# Fitting a minibinder to a DUF1440 protein

A site that is both greasy and positively charged poses two problems at once: a binder must fit nonpolar side chains against the helices and find partners for the lysines and arginines around them. The target here, a DUF1440 domain-containing protein from Nonomuraea, presents such a site to a 90-residue minibinder. All structures and binding effects below are computed predictions, with no laboratory measurement behind them.

Target: MMDHIFRGALAGAKATTAMSGVMLAGDKLGLMRDQPPKRIVRALLPGHPRAPKQGEKPLAVLMHYAFGAGAGALLALVTRGRGVSWPVGAAYGLAIWLASYEGWVPAVAAMPPVHRDQPGRPLVMAAGHVVFGSVLAGSLRKNA

Starting design: SERRRLLPEAGLRALSVAIEEGSKAAFNNVLPISFRLVTELVQAIAEGASDEEVDGLFIVAMILTYYIQVNDDADDDDDYDAYDDAYRNQ

Folding the sequences together gives this model.
């Protein structure tokens, strides 16, 4: 049990790194600005949810990795370390994207829901979550 | 592969130069190596490469992407907007 959690968290961290690459590419190509982990941290820290907070960028990266590692650990725990196919992993990533960006993320006033958000950000983040889930699946299968 | 072994080393050298010089040019040289590290990481995972190869790519890719995300001044210029619900009638 403990081994599944650690392997899952490590797989999630690797998947988060790959997703960060997608986010950086989206930002540098002009498809997305104002990255969601930063906006989420900004909303959760004390004060107005849209006012910049000191230290929000390092904390955003930490929160992103904690969330990704947690999502990876959860998947590994639920599957009892047996791994998943890459399409199942991609679907898991998209499910996280949907639950987050149509659920709790707008609810904490970090960003608008998908249909009212800037045009490119939901698409870049959806692609990022597909990459996250696919890489997570690949990493977990290696250890299965 | 030799590329997967050498690329993390190149990434760390570029990072070291960026930290020592503190210039935008040195910072901008880290970016392409970071993308290559991420793509090589994804490929190594997909191919079932050894833990040694994957972990080396992962650690350095993580460090470089962290450095870029924290230190990218262009993102700061667009982050804050004095506009909005806090300063208008709600």
């Amino acid at each position: 049990m403990m081994d599944h959690i650690f392997r899952g968290a490590l797989a999630g961290a690797k998947a988060t790194t790959a997703m960060s690459g997608v986010m950086l590419a989206g930002d540098k190509l002009g498809l997305m600005r104002d990255q969601p982990p930063k906006r989420i941290v900004r909303a959760l820290l004390p004060g107005h949810p849209r006012a910049p907070k000191q230290g929000e960028k390092p904390l955003a990266v930490l929160m992103h990795y904690a969330f990704g590692a947690g999502a990876g650990a959860l998947l590994a725990l639920v599957t009892r370390g047996r791994g998943v196919s890459w399409p199942v992993g991609a679907a898991y990533g998209l499910a996280i994207w949907l639950a987050s960006y149509e659920g709790w993320v707008p609810a904490v006033a970090a960003m608008p829901p998908v249909h009212r958000d800037q045009p490119g950000r939901p698409l870049v983040m959806a692609a990022g979550h597909v990459v996250f889930g696919s890489v997570l699946a690949g990493s977990l299968r290696k250890n299965a | 592969s030799e590329r997967r072994r050498l690329l993390p080393e190149a990434g760390l050298r570029a990072l070291s130069v960026a930290i020592e010089e503190g210039s935008k040019a040195a910072f901008n040289n880290v970016l392409p190596i970071s993308f290559r590290l991420v793509t090589e990481l994804v490929q190594a995972i997909a191919e079932g490469a050894s833990d040694e190869e994957v972990d080396g790519l992962f650690i350095v890719a993580m460090i470089l992407t962290y450095y870029i995300q924290v230190n990218d001044d262009a993102d700061d210029d667009d982050d804050y907007d004095a506009y909005d619900d806090a300063y208008r009638n709600q």

The binder's second and third helices supply most of the packing, and an acidic tail follows them. Every mutation is in the binder, and each mutant is compared with the working design, the best one so far.

## The helical face

L31V/I45L/F58L/Y66W is predicted to make binding far weaker. In the starting design, binder L31 rests on target K28, I45 on target G138 and S139, F58 on target L10, A13 and K14, and Y66 on target V61. The mutant cannot be placed reliably. Trading a broad ring for leucine could leave a gap, but the other mutations may matter as much.

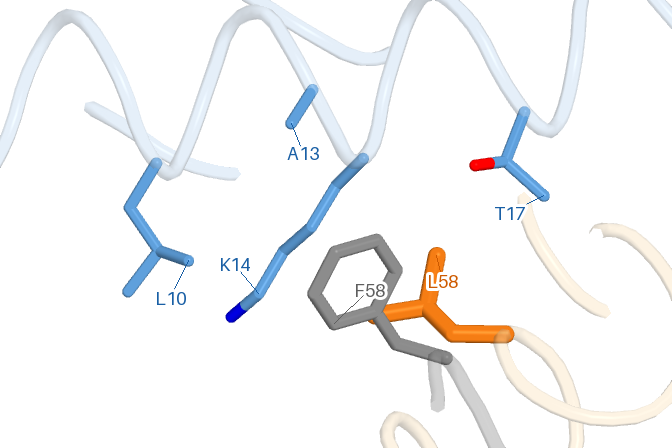
F58L beside target L10, A13, K14 and T17, with the old side chain gray, the new one orange and the target's residues blue. Dashes in these pictures mark polar contacts in a single prediction; the text goes by what most predictions agree on, which may be fewer bonds.

With L31V/V54Q, much of the predicted affinity is lost, and no dependable complex emerges. Valine shortens the side chain that met target K28, while glutamine puts a polar group where binder V54 lay against target K14. Lysine has a nonpolar stem, so both mutations may spoil hydrophobic contacts.

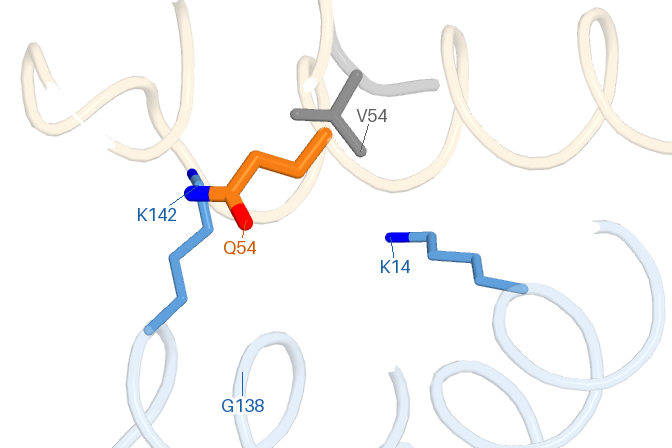
V54Q, laid onto the earlier pose, near target K14, G138 and K142.

M62Y/Q69I seems to hurt modeled binding badly, leaving the binder's position uncertain. Both residues lie on the third helix, where M62 touched target Y65 and Q69 touched target V61. Tyrosine and isoleucine are less pliable than the side chains they replace and may fit this surface less well.

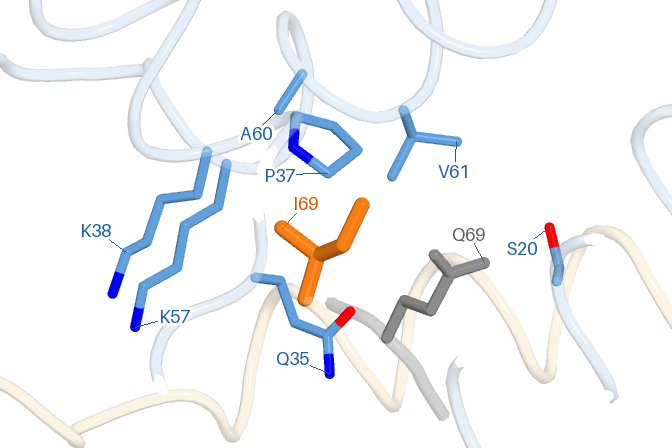
Q69I among target S20, Q35, K38, K57 and V61.

## The loops and the acidic tail

The interaction made by V70D/D76E loses much of its predicted strength against the working design and yields no trustworthy pose. Binder V70 lay against target P58, whereas D76 had no lasting contact. A carboxylate is a poor partner for a proline ring, which makes V70D a plausible, though unproven, cause.

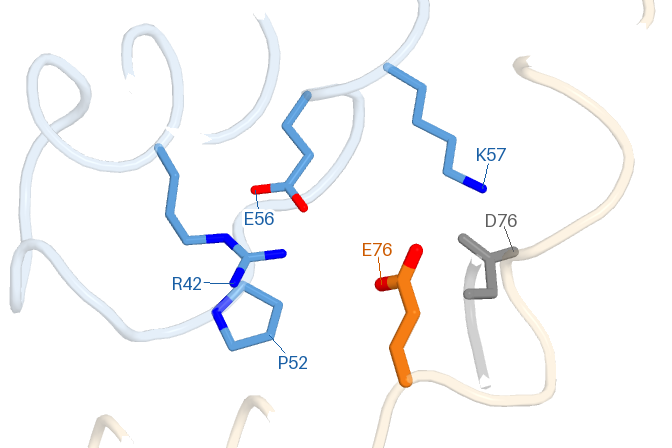
D76E, laid onto the earlier pose, near target R42, P52, E56 and K57.

For G48T/A49L/D55E/D85E, binding drops steeply in the model, and no clear placement remains. In the loop between the main helices, binder G48 grazed target K142 and the backbone of A49 hydrogen-bonded to it. Binder D55 and D85 formed salt bridges with target K14 and R50, respectively. The charges are conserved, so a crowded loop or the longer reach of the acids could be responsible.

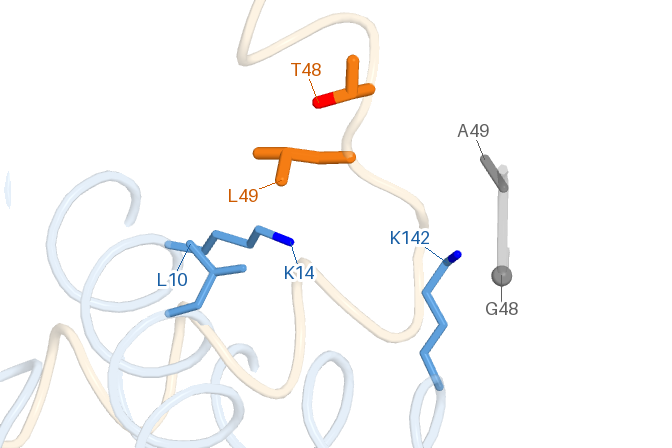
G48T and A49L, laid onto the earlier pose, near target L10, K14 and K142.

## Along the third helix and its neighbors

When I45L/Y66L/V70I/D79F is modeled, the complex is destabilized. Binder L66 keeps the contact with target V61 and adds Y65, I70 still meets target P58, and F79 newly reaches target R33. However, binder L45 only brushes the helix where isoleucine sat against target G138 and S139, and binder V42 leaves target V135. Looser packing there may outweigh the additions.

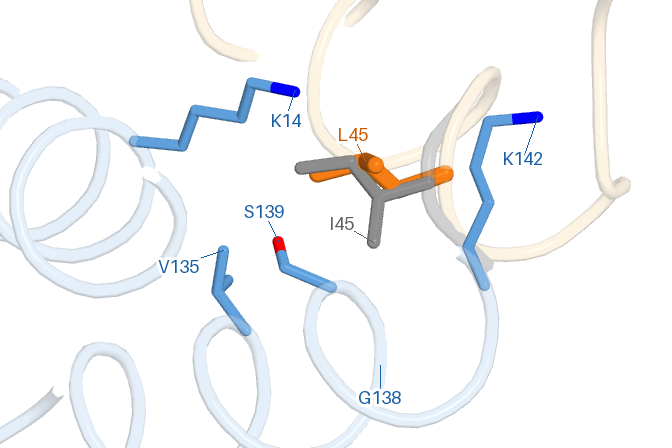
I45L beside target V135, G138, S139 and K142.

Q69K/D85A makes predicted binding much weaker. Binder residue 69 moves from target V61 to L24 and D27, forming a salt bridge with the latter, while alanine at 85 gives up the bridge to target R50. The binder shifts, and its L31 and F35 lose their packing on the helix spanning target L24 to K28. A new ion pair is no guarantee of a better interface.

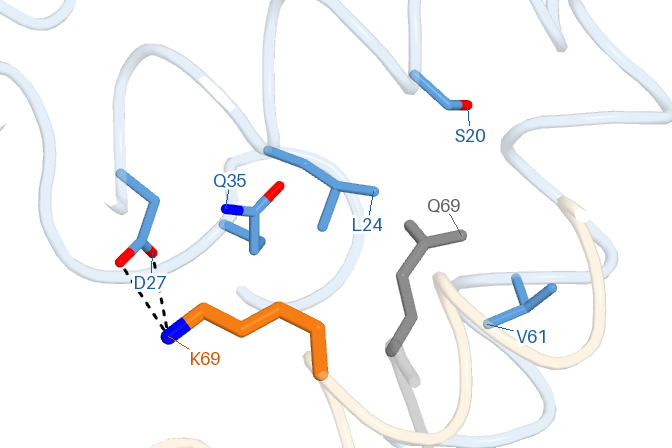
Q69K among target S20, L24, D27, Q35 and V61.

As a result of F35Y/A49G, computed affinity falls sharply, and the complex is no longer well defined. Binder F35, which covered target L24 and A25, gains a hydroxyl. Glycine at 49 could still offer its backbone to target K142, but makes the loop more flexible. This mutant alone cannot separate the two effects.

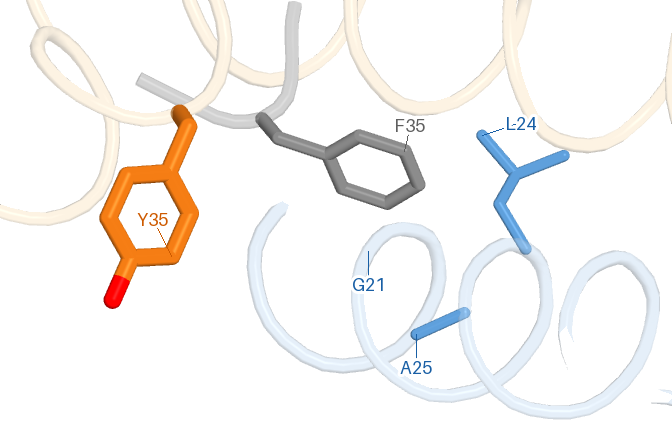
F35Y, laid onto the earlier pose, near target G21, L24 and A25.

G48K/T65N appears very damaging to predicted binding and gives no credible pose. Binder K48 brings a positive charge close to target K142, and N65 removes the methyl group of a threonine that packed against target L24. Either repulsion or poorer packing could explain the result.

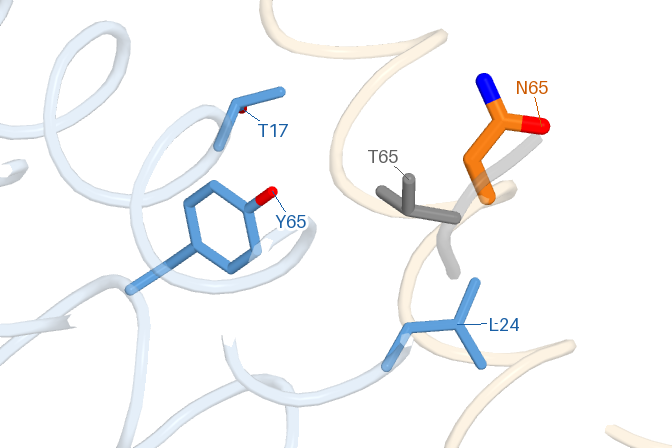
T65N near target T17, L24 and Y65.

The M62I/D72A interaction is computed to lose strength against the working design. Binder I62 still touches target Y65, and A72 retains the backbone hydrogen bond to target K57. Removing the acid ends both a salt bridge with target K28 and a close approach to the like-charged D27. Binder I45 also slips off target S139, and new tail contacts apparently do not compensate.

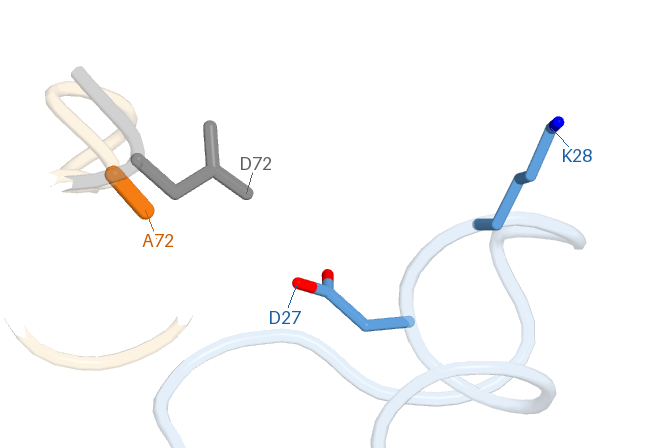
D72A beside target D27 and K28.

## The second helix and the tail

With F35Y/D75E/D84L/A86H, binding rises in the model, and this mutant becomes the working design. Binder Y35 keeps the packing on target L24 and A25, reaches K28 and hydrogen-bonds to the backbone of target L24. Tyrosine is therefore acceptable here, which casts suspicion on A49G in the earlier pair.

The pose shifts too. Binder E75 lacks the old salt bridge to target K38, but binder D76 now pairs with target K38 and R42. Binder L84 packs against target R50 without an ion pair, and H86 skims target R116. Binder L31 and D72 both lose their contacts with target K28, so neither seems indispensable. No single mutation can be credited with the gain.

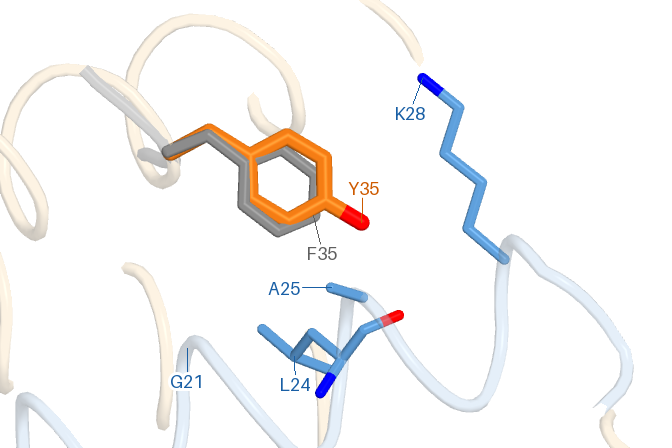
F35Y beside target G21, L24, A25 and K28.

When D78A/A82E is modeled, the stability of the complex is about the same, and the working design is kept. In this background neither tail position holds a steady contact before or after mutation, which fits the neutral result.

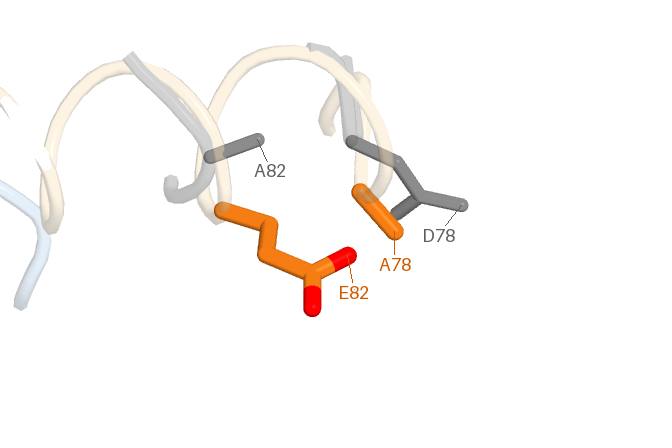
D78A and A82E, with no target residue close enough to be drawn.

V38L/A49S/E75M/D76E is expected to make binding weaker. The larger binder L38 meets target T17 instead of lying over A18 and G21, while S49 preserves the backbone bond to target K142. Binder M75 gains packing on target L24, D27 and Q35, but E76 exchanges target K38 and R42 for K57. Binder D81 also comes away from target R50. The altered helical fit and the rearranged tail are both possible causes.

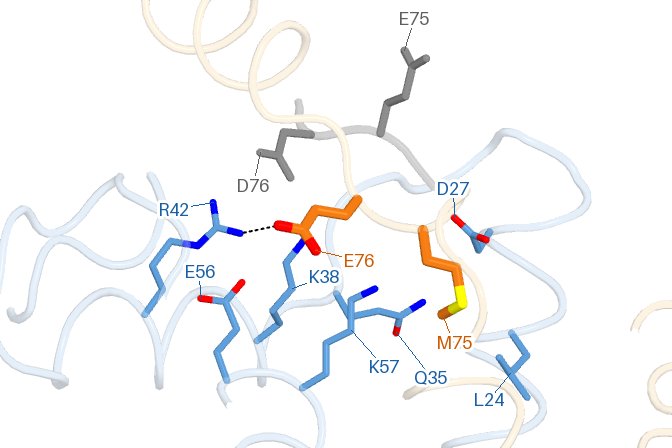
E75M and D76E, with the old binder laid onto the new pose, near target L24, D27, K38, R42 and K57.

## The outer surface and the main helices

As a result of P8K/Q43E, predicted affinity is gained, and both mutations are carried forward. Neither position, in the first and second helices respectively, contacts the target steadily before or after, although binder L31 regains its packing on target K28. The contacts do not really explain the gain. Replacing a proline may steady the first helix.

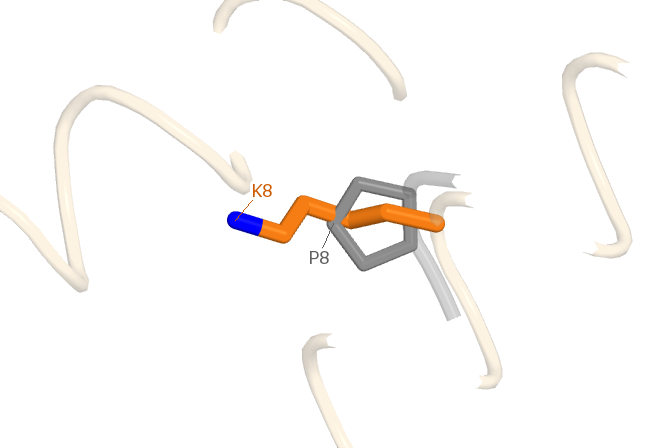
P8K, with no target residue near enough to be drawn.

A49W/V54W/T65N/D81E seems to hurt computed binding severely, and no convincing pose is found. Bulky tryptophans replace small binder residues that met target K142 and K14, and asparagine again replaces the threonine against target L24. Glutamate lengthens binder D81, which paired with target R39 and packed on R50. Crowding is a reasonable guess, though T65N also appeared in an earlier steep decline.

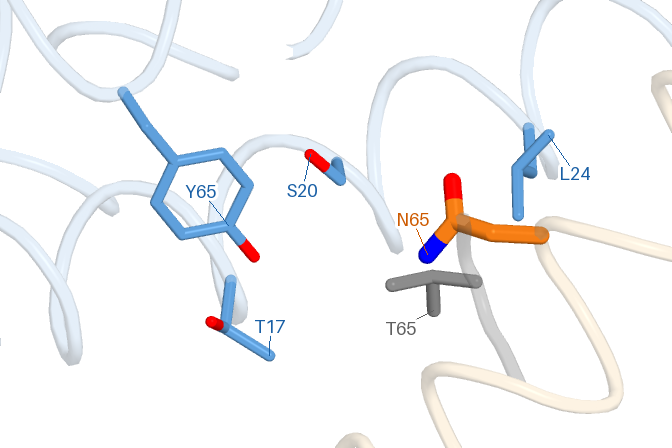
T65N, laid onto the earlier pose, near target T17, S20, L24 and Y65.

The modeled interaction of D51H/F58H/I68V/A82L loses strength against the working design. Binder H51 touches target K142 and N143 but forfeits the salt bridge to K142. Binder H58 keeps the ring's contacts with target A13, K14 and T17 and adds hydrogen bonds to T17 and the A13 backbone. Binder V68 stays on target L24, and L82 only grazes target R50. The new bonds may not repay the lost charge and the more polar ring.

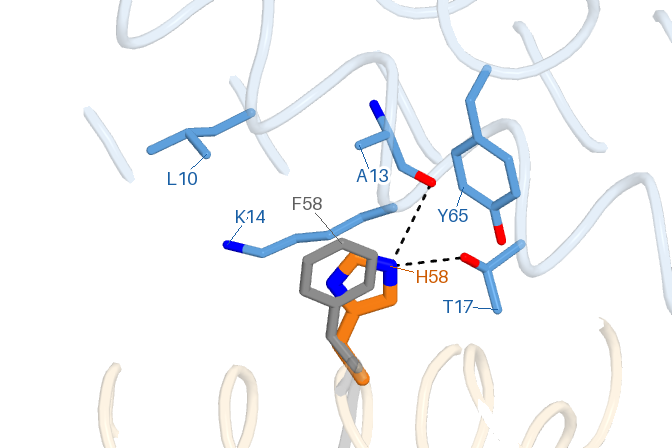
F58H among target L10, A13, K14, T17 and Y65.

## What the site favors

The best design carries P8K/F35Y/Q43E/D75E/D84L/A86H. It is predicted to bind better than the starting design, and its interface is modeled with confidence.

Final design: SERRRLLKEAGLRALSVAIEEGSKAAFNNVLPISYRLVTELVEAIAEGASDEEVDGLFIVAMILTYYIQVNDDAEDDDDYDAYLDHYRNQ

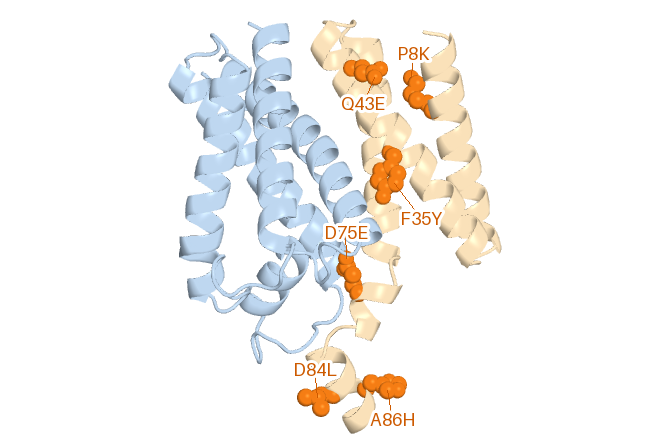
The whole final complex, with the target pale blue, the binder pale orange and side chains that differ from the start as orange spheres.

The predictions favor keeping the helical packing largely intact, though mutations always came in groups, so preferences at single positions are inferences. On the second helix, that means binder L31 against target K28, Y35 over target L24 and A25, V38 on target A18, L41 on target T17, and V42 and I45 along target V135, G138 and S139. On the third, it means a small nonpolar V54 against target K14, the F58 ring over target A13, K14 and T17, and a flexible M62 on target Y65. Binder T65 and I68 cover target L24, Y66 and Q69 cover target V61, and V70 meets target P58.

Around this core, the models favor acids facing basic residues: binder D51 with target K142, D55 with target K14, and D81 with target R39. The backbones of binder A49 and D72 hold target K142 and K57. They disfavor changing the loop at binder G48 and A49, adding bulk or polarity at the packed positions of the third helix, and winning a new polar contact at the expense of existing packing. The predictions leave the most room for change in parts of the tail and at positions away from the target.